# Mutating a minibinder at its interface with PdxT

Target, pyridoxal 5'-phosphate synthase subunit PdxT: MIGILGLQGDYAAHGKMLDALAVESRVVKKPDQLSTVDGLIFPGGESTTLIKLMDSWEFWAPLRDFAADGNPIFGTCAGMILLAQGVSNPSQKSLGLIDIDVERNSYGRQVDSFEGTGVWAADGQPRSLPMIFIRAPRIARLGDGVAALATCGDDVVVARQGQVLVASFHPELTSDLSIHRYFVDMVGR

Starting minibinder, 67 residues: MREMMRHLIRLAGNGQDRELDREVRRLTKKELIEVLALLWEEFSDDEARQEAIDKVSERVHDEIRAQ

Co-folded model of the target and the binder:
Amino acid sequence: MIGILGLQGDYAAHGKMLDALAVESRVVKKPDQLSTVDGLIFPGGESTTLIKLMDSWEFWAPLRDFAADGNPIFGTCAGMILLAQGVSNPSQKSLGLIDIDVERNSYGRQVDSFEGTGVWAADGQPRSLPMIFIRAPRIARLGDGVAALATCGDDVVVARQGQVLVASFHPELTSDLSIHRYFVDMVGR
Amino acid sequence: MREMMRHLIRLAGNGQDRELDREVRRLTKKELIEVLALLWEEFSDDEARQEAIDKVSERVHDEIRAQ
Repeated sequence: MIGILGLQGDYAAHGKMLDALAVESRVVKKPDQLSTVDGLIFPGGESTTLIKLMDSWEFWAPLRDFAADGNPIFGTCAGMILLAQGVSNPSQKSLGLIDIDVERNSYGRQVDSFEGTGVWAADGQPRSLPMIFIRAPRIARLGDGVAALATCGDDVVVARQGQVLVASFHPELTSDLSIHRYFVDMVGR
Repeated sequence: MREMMRHLIRLAGNGQDRELDREVRRLTKKELIEVLALLWEEFSDDEARQEAIDKVSERVHDEIRAQ
């Protein structure tokens, strides 16, 4: 059972990706539901709003406990921001579950969204992967224990440390299942 | 695109599913991505309005994948 954090953002889209993989999923809106899932997708959305909702529903300690129990977590876009060790431009609190620093897109309300093609190198031979970036954060620092799994141009856009997987873009907006399949394999079914 | 987003939310909230589908299909992929980003900024404590926002988000996502 894979949980999808359903506080805000594009969480329904991740459910459809898991359906295409024939993997059962559940939307998680309250912390006590974390005991019913074996892994968690932390979707993108608006990070300031997500923080307010995590405060209101008291998700911070339960999410840290969930990770400490060895359960995989996959964060996309704002989810990556909230999993990161450090957040800048502007600074923002986070769970600190993966040793990366991220820069938020802080240049006002201008939407810096684009489609790109990157290189997925997590399994087998490297291959091209479609990538949709919507006000995407940038990984500014990778800690020594963090593996880079995908790049777009000079940027690392997918990274993993232990049971934590992050992507700066939105794989759920494409038909490519590679990253979701990789996360399913991390959970072990 | 904010006015389009609000229009789509209103259609969803009114149960006008065929009109919602028609309006979403008229948008380009770039416009759909822009609407989706704006929908993520749109948060409501009103359960019915949030359900409408979520419904629009799902339909927009489906169209992005189809195009």

The binder meets PdxT mainly through helices 3 and 4. Helix 3 lies against target Glu115, Ile132, Ile134 and Arg135 and reaches the loop from Gln8 to Asp10. Helix 4 faces target Ala13, Lys16, Glu172 and Leu173.

All structures and binding outcomes here are computed, not measured. Each step mutates the reference, meaning the best design so far, and is compared with it.

## Step 1: F43H

Binder Phe43, in the loop after helix 3, rests on target Thr49. With F43H, the predicted outcome for binding is no change. Histidine keeps that contact and also reaches target Leu53, so a smaller, more polar ring seems adequate here. The starting design remains the reference.

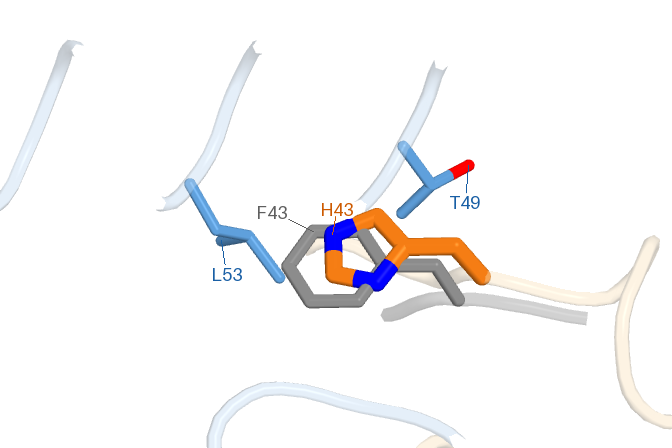
F43H beside target Thr49 and Leu53, with the old side chain in gray, the new one in orange and target residues in blue. Dashes in these pictures mark polar contacts in a single prediction; the text goes by what most predictions agree on, which may be fewer bonds.

## Step 2: K29F, L36M, E41N

In helix 3, binder Lys29 and Glu41 form salt bridges with target Glu115 and Arg135, respectively, while Leu36 packs against target Leu173. K29F, L36M and E41N are modeled together and appear to impair binding. The variant has no reliable pose, so its contacts cannot be read. Removing both charge pairs is a plausible cause, though untested separately. The mutations are dropped.

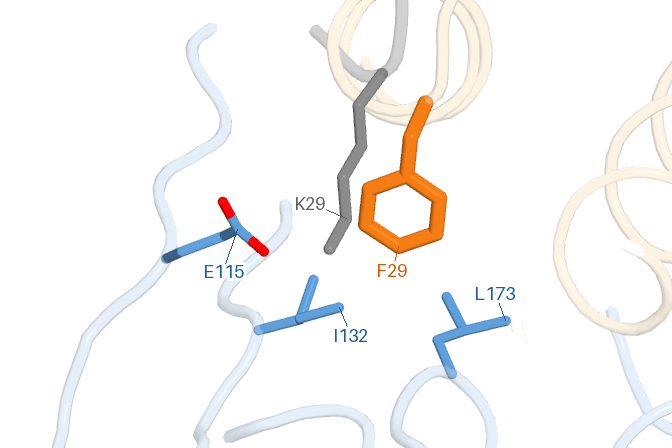
K29F with target Glu115, Ile132 and Leu173.

## Step 3: E58K, I64T

In helix 4, binder Glu58 pairs with target Lys16, and Ile64 lies on target Leu173. Judged against the reference, the E58K/I64T variant's predicted hold is neither firmer nor looser.

The pose shifts. Thr64 meets target Pro130, Ile132 and Thr174 and makes a backbone hydrogen bond with Ser175. Lys58 finds no stable partner, and binder Asp62 also loses its salt bridge to Lys16. Gains and losses may cancel, and neither mutation is kept.

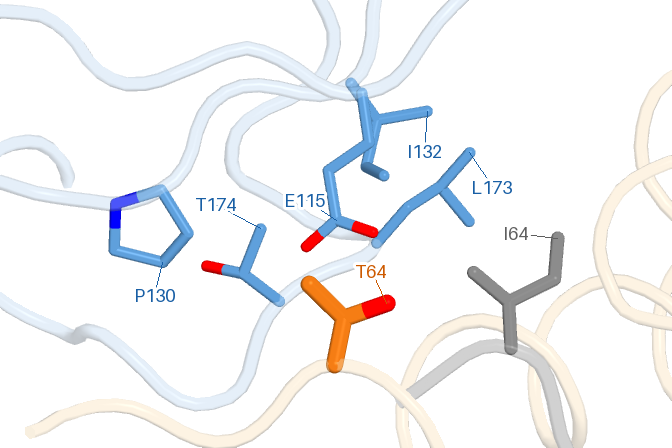
I64T with target Pro130, Ile132, Leu173 and Thr174, the old binder superimposed on the new pose.

## Step 4: I64V

I64V shortens the binder side chain that contacts target Leu173. Predicted recognition of the target is intact. Valine only grazes target Ile132 and Leu173, while binder Leu36 picks up target Ile134. Close packing at position 64 seems dispensable, and the reference stands.

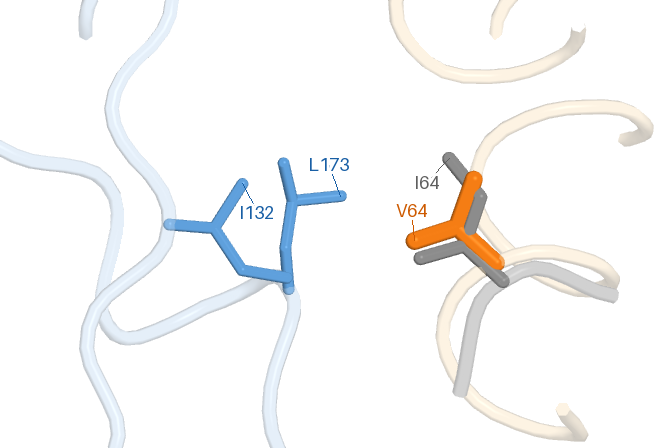
I64V near target Ile132 and Leu173.

## Step 5: L36Y

Binder Leu36 sits against target Leu173 from helix 3. Model output for L36Y: essentially unaltered binding. Tyrosine retains Leu173 and extends to target Asp10. There is apparently room for a ring but little reward for it, so leucine stays.

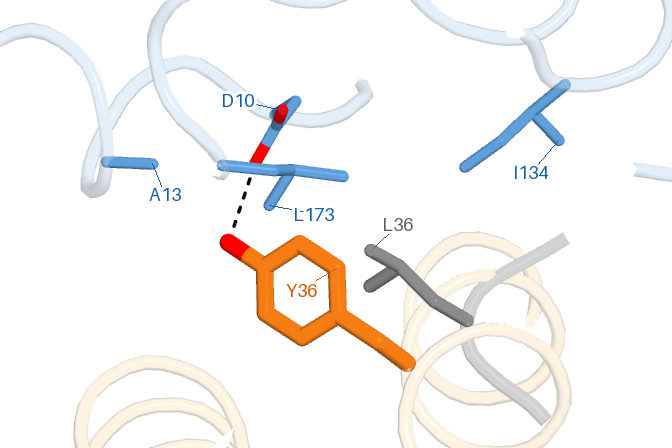
L36Y among target Asp10, Ala13, Ile134 and Leu173.

## Step 6: I33M, W40F

In helix 3, binder Ile33 contacts target Ile132 and Ile134. Binder Trp40 packs against target Gly9, Asp10, Gly45, Ile134 and His170, with a backbone hydrogen bond to Gln8. I33M with W40F appears beneficial to predicted binding.

Met33 keeps both isoleucines and spreads onto target Ser113, Phe114 and Glu115. Phe40 preserves the tryptophan's contacts except Gly9, and binder Ala37 settles against target Arg135. Flexible methionine may follow the strand surface better, while the smaller ring may let the helix seat closer; their shares are unresolved. Both mutations enter the reference.

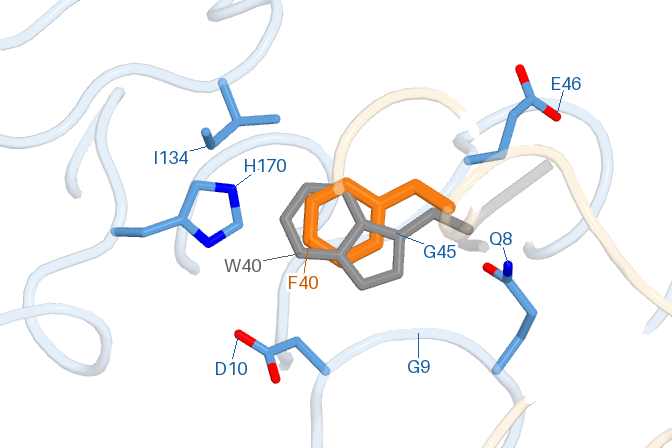
W40F surrounded by target Gln8, Gly9, Asp10, Gly45, Ile134 and His170.

## Step 7: E41D, F43H, H61I

Binder Glu41 pairs with target Arg135, and Phe43 now touches target Thr49 and Leu53. Binder His61, in helix 4, contacts target Asp10, Ala13, Glu172 and Leu173 and hydrogen-bonds to the Glu172 backbone. With E41D, F43H and H61I, the predicted outcome is a large improvement.

Asp41 and His43 keep their predecessors' partners, and Ile61 packs on Asp10, Ala13 and Leu173. New hydrogen bonds join the binder's Ala37 backbone to Arg135 and its Arg65 to the Glu172 backbone. Binder Glu58 lets go of target Lys16, and Ile64 eases off Leu173.

F43H alone was neutral earlier, which points toward the other mutations. Isoleucine plausibly suits the nonpolar Ala13/Leu173 patch, and the shorter acid may draw helix 3 toward Arg135. All three are carried forward.

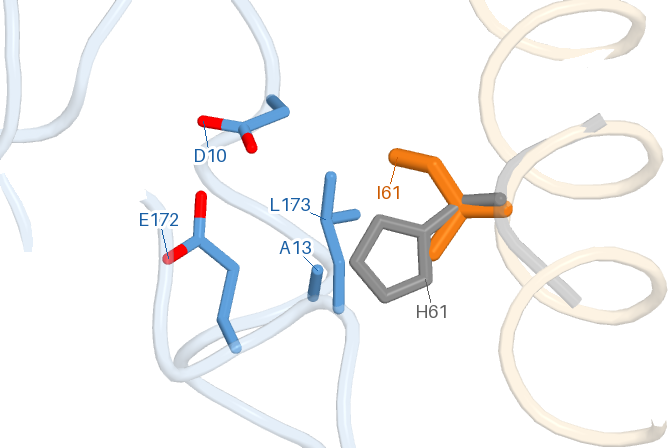
H61I with target Asp10, Ala13, Glu172 and Leu173.

## Step 8: F40Y, D41P, I64F

Binder Phe40 sits among target Asp10, Gly45, Ile134 and His170, Asp41 pairs with target Arg135, and Ile64 skims target Ile132 and Leu173. The modeled combination of F40Y, D41P and I64F appears to impair binding severely.

Tyr40 adds a hydrogen bond to Asp10, and Phe64 packs against Ile132 and Leu173. However, Pro41 forfeits the salt bridge, binder Met33 loses Ile132, and Leu36 loses Leu173. The missing charge and proline's strain on the helix are likely contributors, though the larger rings may also interfere. None is kept.

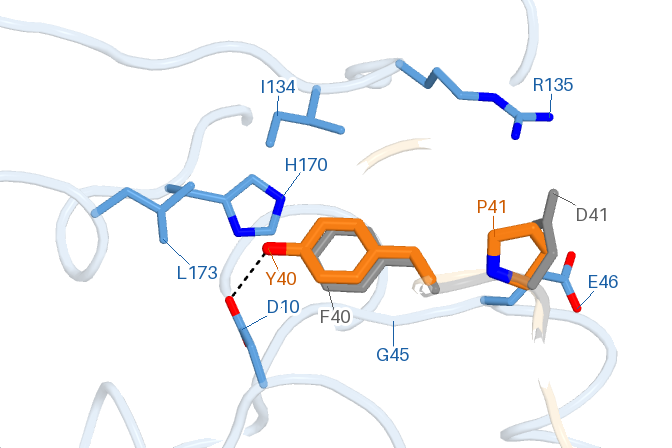
F40Y and D41P with target Asp10, Gly45, Glu46, Ile134, Arg135 and His170.

## Step 9: R65E

Binder Arg65, late in helix 4, lies on target Leu173 and hydrogen-bonds to the backbones of Glu172 and Thr174. Against the reference, the R65E variant's predicted hold is looser. The Leu173 contact survives, but the hydrogen bonds disappear. Glutamate cannot donate to backbone carbonyls and brings negative charge near Glu172, which probably explains the decline. Arginine stays.

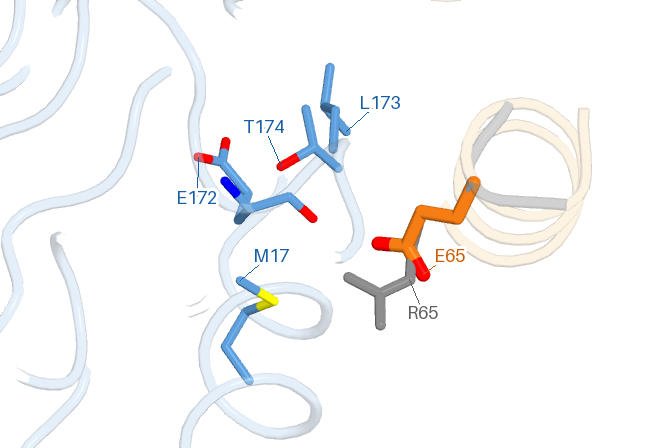
R65E near target Met17, Glu172, Leu173 and Thr174.

## Step 10: E34N, A37P, E42L

Binder Glu34 has no consistent target partner, Ala37 contacts target Arg135 through packing and a backbone hydrogen bond, and loop residue Glu42 brushes target Gln8. In the E34N/A37P/E42L variant, predicted recognition is intact.

Pro37 preserves the Arg135 contacts and adds target Ile134, while Asn34 and Leu42 remain peripheral. Binder Phe40 gains target Gly9, and Ile61 loses Ala13. Proline is thus tolerated at this helical position, perhaps because it is compact and keeps its backbone carbonyl. The reference is unchanged.

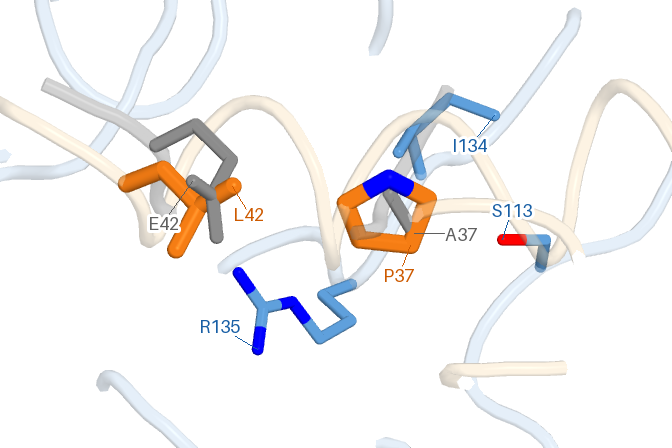
A37P and E42L, with target Ser113, Ile134 and Arg135.

## Step 11: S57T

Binder Ser57, in helix 4, makes no lasting target contact. Model output for S57T: improved binding. Threonine packs against target Asp10, and binder Glu58 regains its salt bridge with target Lys16. The added methyl group probably fills a small gap beside the Asp10 loop. S57T joins the reference.

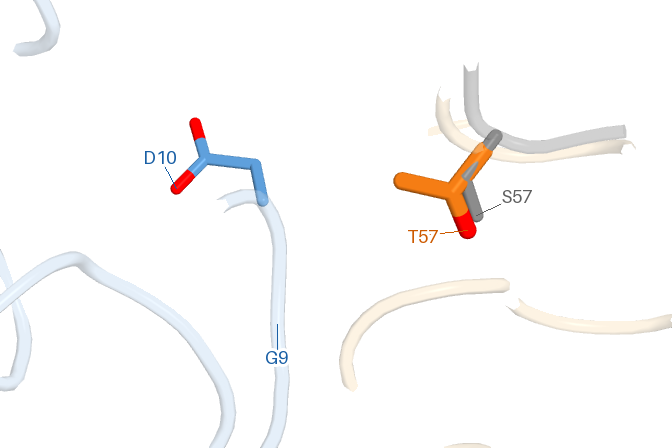
S57T beside target Gly9 and Asp10.

## Step 12: L38Y, D41E, I61Q

Binder Leu38, in helix 3, has no regular target contact. Binder Asp41 pairs with target Arg135, and Ile61 covers target Asp10, Ala13 and Leu173. Together, L38Y, D41E and I61Q appear detrimental to predicted binding.

Tyr38 grazes Arg135, while Glu41 keeps the salt bridge and touches target Glu46. Gln61 hydrogen-bonds to Asp10 and keeps Leu173, but leaves Ala13, and binder Thr57 loses Asp10. The new polar bond may not repay the lost packing. The variant is set aside.

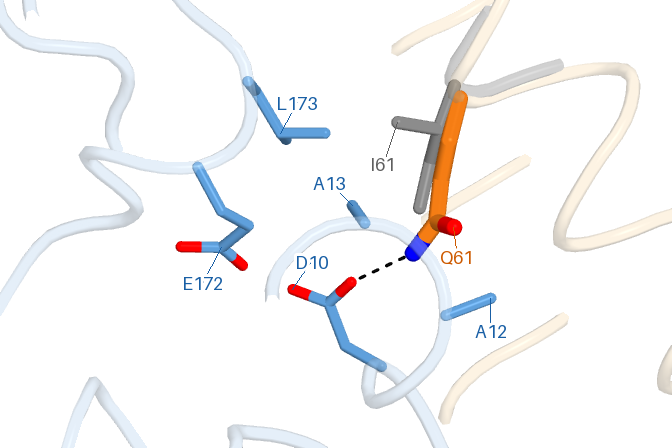
I61Q with target Asp10, Ala12, Ala13, Glu172 and Leu173.

## Step 13: D41E, I61Q

D41E and I61Q now come without L38Y, replacing the binder's partner for target Arg135 and its cover for Asp10, Ala13 and Leu173. The predicted outcome is a steep decline.

The salt bridge persists, and Gln61 again bonds to Asp10 while leaving Ala13. Binder Lys30 gains a hydrogen bond to the target Ser113 backbone, but Thr57 loses Asp10 and Glu42 loses a backbone hydrogen bond to target Gln8. The pair alone does the damage, and Tyr38 may have softened it. Neither mutation is kept.

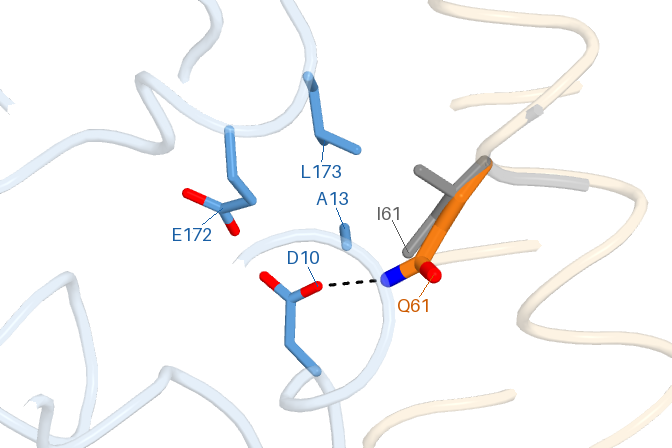
I61Q among target Asp10, Ala13, Glu172 and Leu173.

## Step 14: H7Y, D41E, I61Q

Binder His7, in helix 1, does not engage the target, while Asp41 and Ile61 have the partners just described. H7Y is modeled with D41E and I61Q, and the set appears to impair binding greatly.

Tyr7 stays out of the interface, and Glu41 still pairs with target Arg135. Gln61 retains target Ala13 this time, so losing that contact cannot be the whole explanation. Binder Thr57 and Glu42 again lose target Asp10 and Gln8, suggesting a poorer fit along that loop. The reference stands.

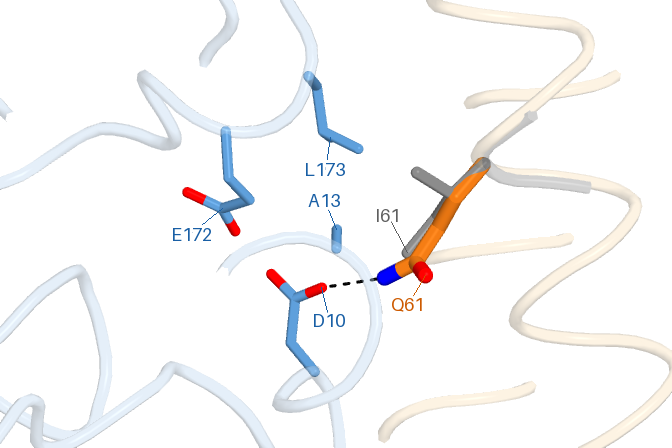
I61Q shown against target Asp10, Ala13, Glu172 and Leu173.

## Step 15: M33I, D41E, I61Q

Binder Met33 spans target Ser113, Phe114, Glu115, Ile132 and Ile134. M33I restores the starting residue, alongside D41E and I61Q at the Arg135 and Ala13/Leu173 sites. Against the reference, the predicted hold is much looser.

Ile33 reaches only Ile134, and Glu41 and Gln61 behave as in step 13. Binder Ala37 stops packing on target Arg135, and Thr57 loses Asp10. Methionine covers more surface, but the accompanying pair is already so costly that the effect of M33I is unclear. All three are dropped.

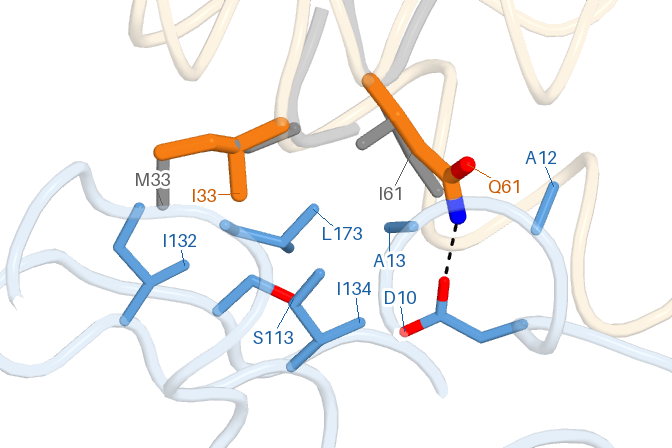
M33I and I61Q with target Asp10, Ala13, Ser113, Ile132, Ile134 and Leu173.

## Step 16: D54N

Binder Asp54, in helix 4, hydrogen-bonds to target Tyr11. In the D54N variant, predicted recognition is intact. Asparagine makes only glancing contact with Tyr11, and the salt bridge from binder Glu58 to target Lys16 lapses. Both interactions seem to contribute little, and the reference is retained.

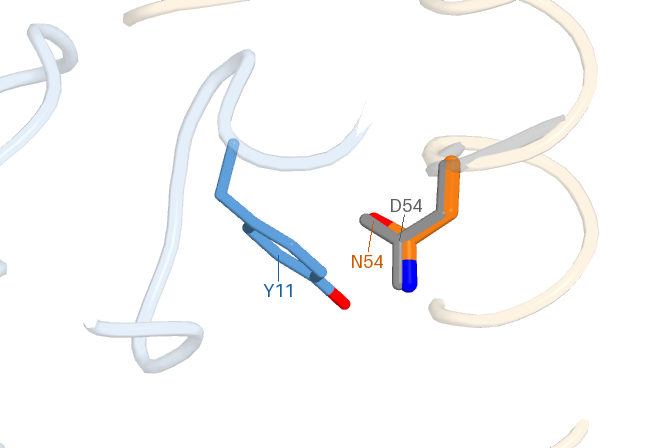
D54N next to target Tyr11.

## The final design

The best design is the reference from step 11, carrying I33M, W40F, E41D, F43H, S57T and H61I. It is predicted to bind far better than the start, with a confidently modeled interface.

Final sequence: MREMMRHLIRLAGNGQDRELDREVRRLTKKELMEVLALLFDEHSDDEARQEAIDKVTERVIDEIRAQ

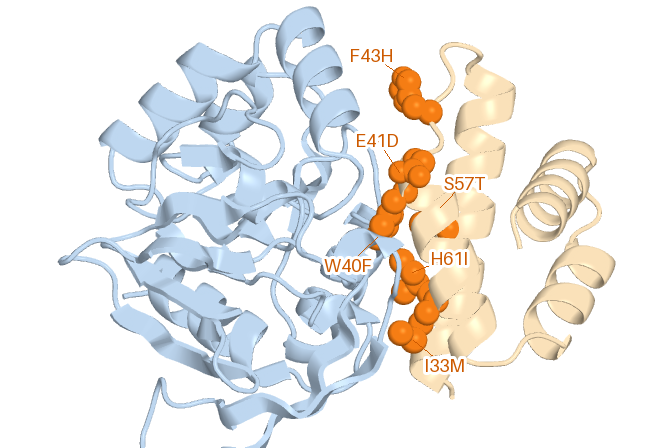
The final complex, with PdxT in pale blue, the binder in pale orange and side chains that differ from the start as orange spheres.

## What PdxT wants from a binder

Along helix 3, the predictions favor flexible methionine at binder position 33, over the target's strands, together with phenylalanine at 40, between target Asp10, Ile134 and His170. They favor aspartate at 41 facing target Arg135, with a compact residue at 37. The best design also keeps Lys29 opposite target Glu115.

Along helix 4, they favor threonine at 57 against target Asp10, nonpolar isoleucine at 61 over target Ala13 and Leu173, and arginine at 65 donating to the backbone around target Glu172. The evidence is most direct for 57 and 65, which were mutated alone. Binder positions 36, 43, 54 and 64 tolerate the single substitutions tried, and salt bridges to target Lys16 seem optional.

The predictions argue against an acid at 65 and against combining Glu41 with Gln61. Both variants lacking an acid at 41 also fare worse, although each carries other mutations. An extra hydrogen bond to target Asp10 is no guarantee of a gain, since the variants that add one lose packing elsewhere and are all predicted to bind more weakly.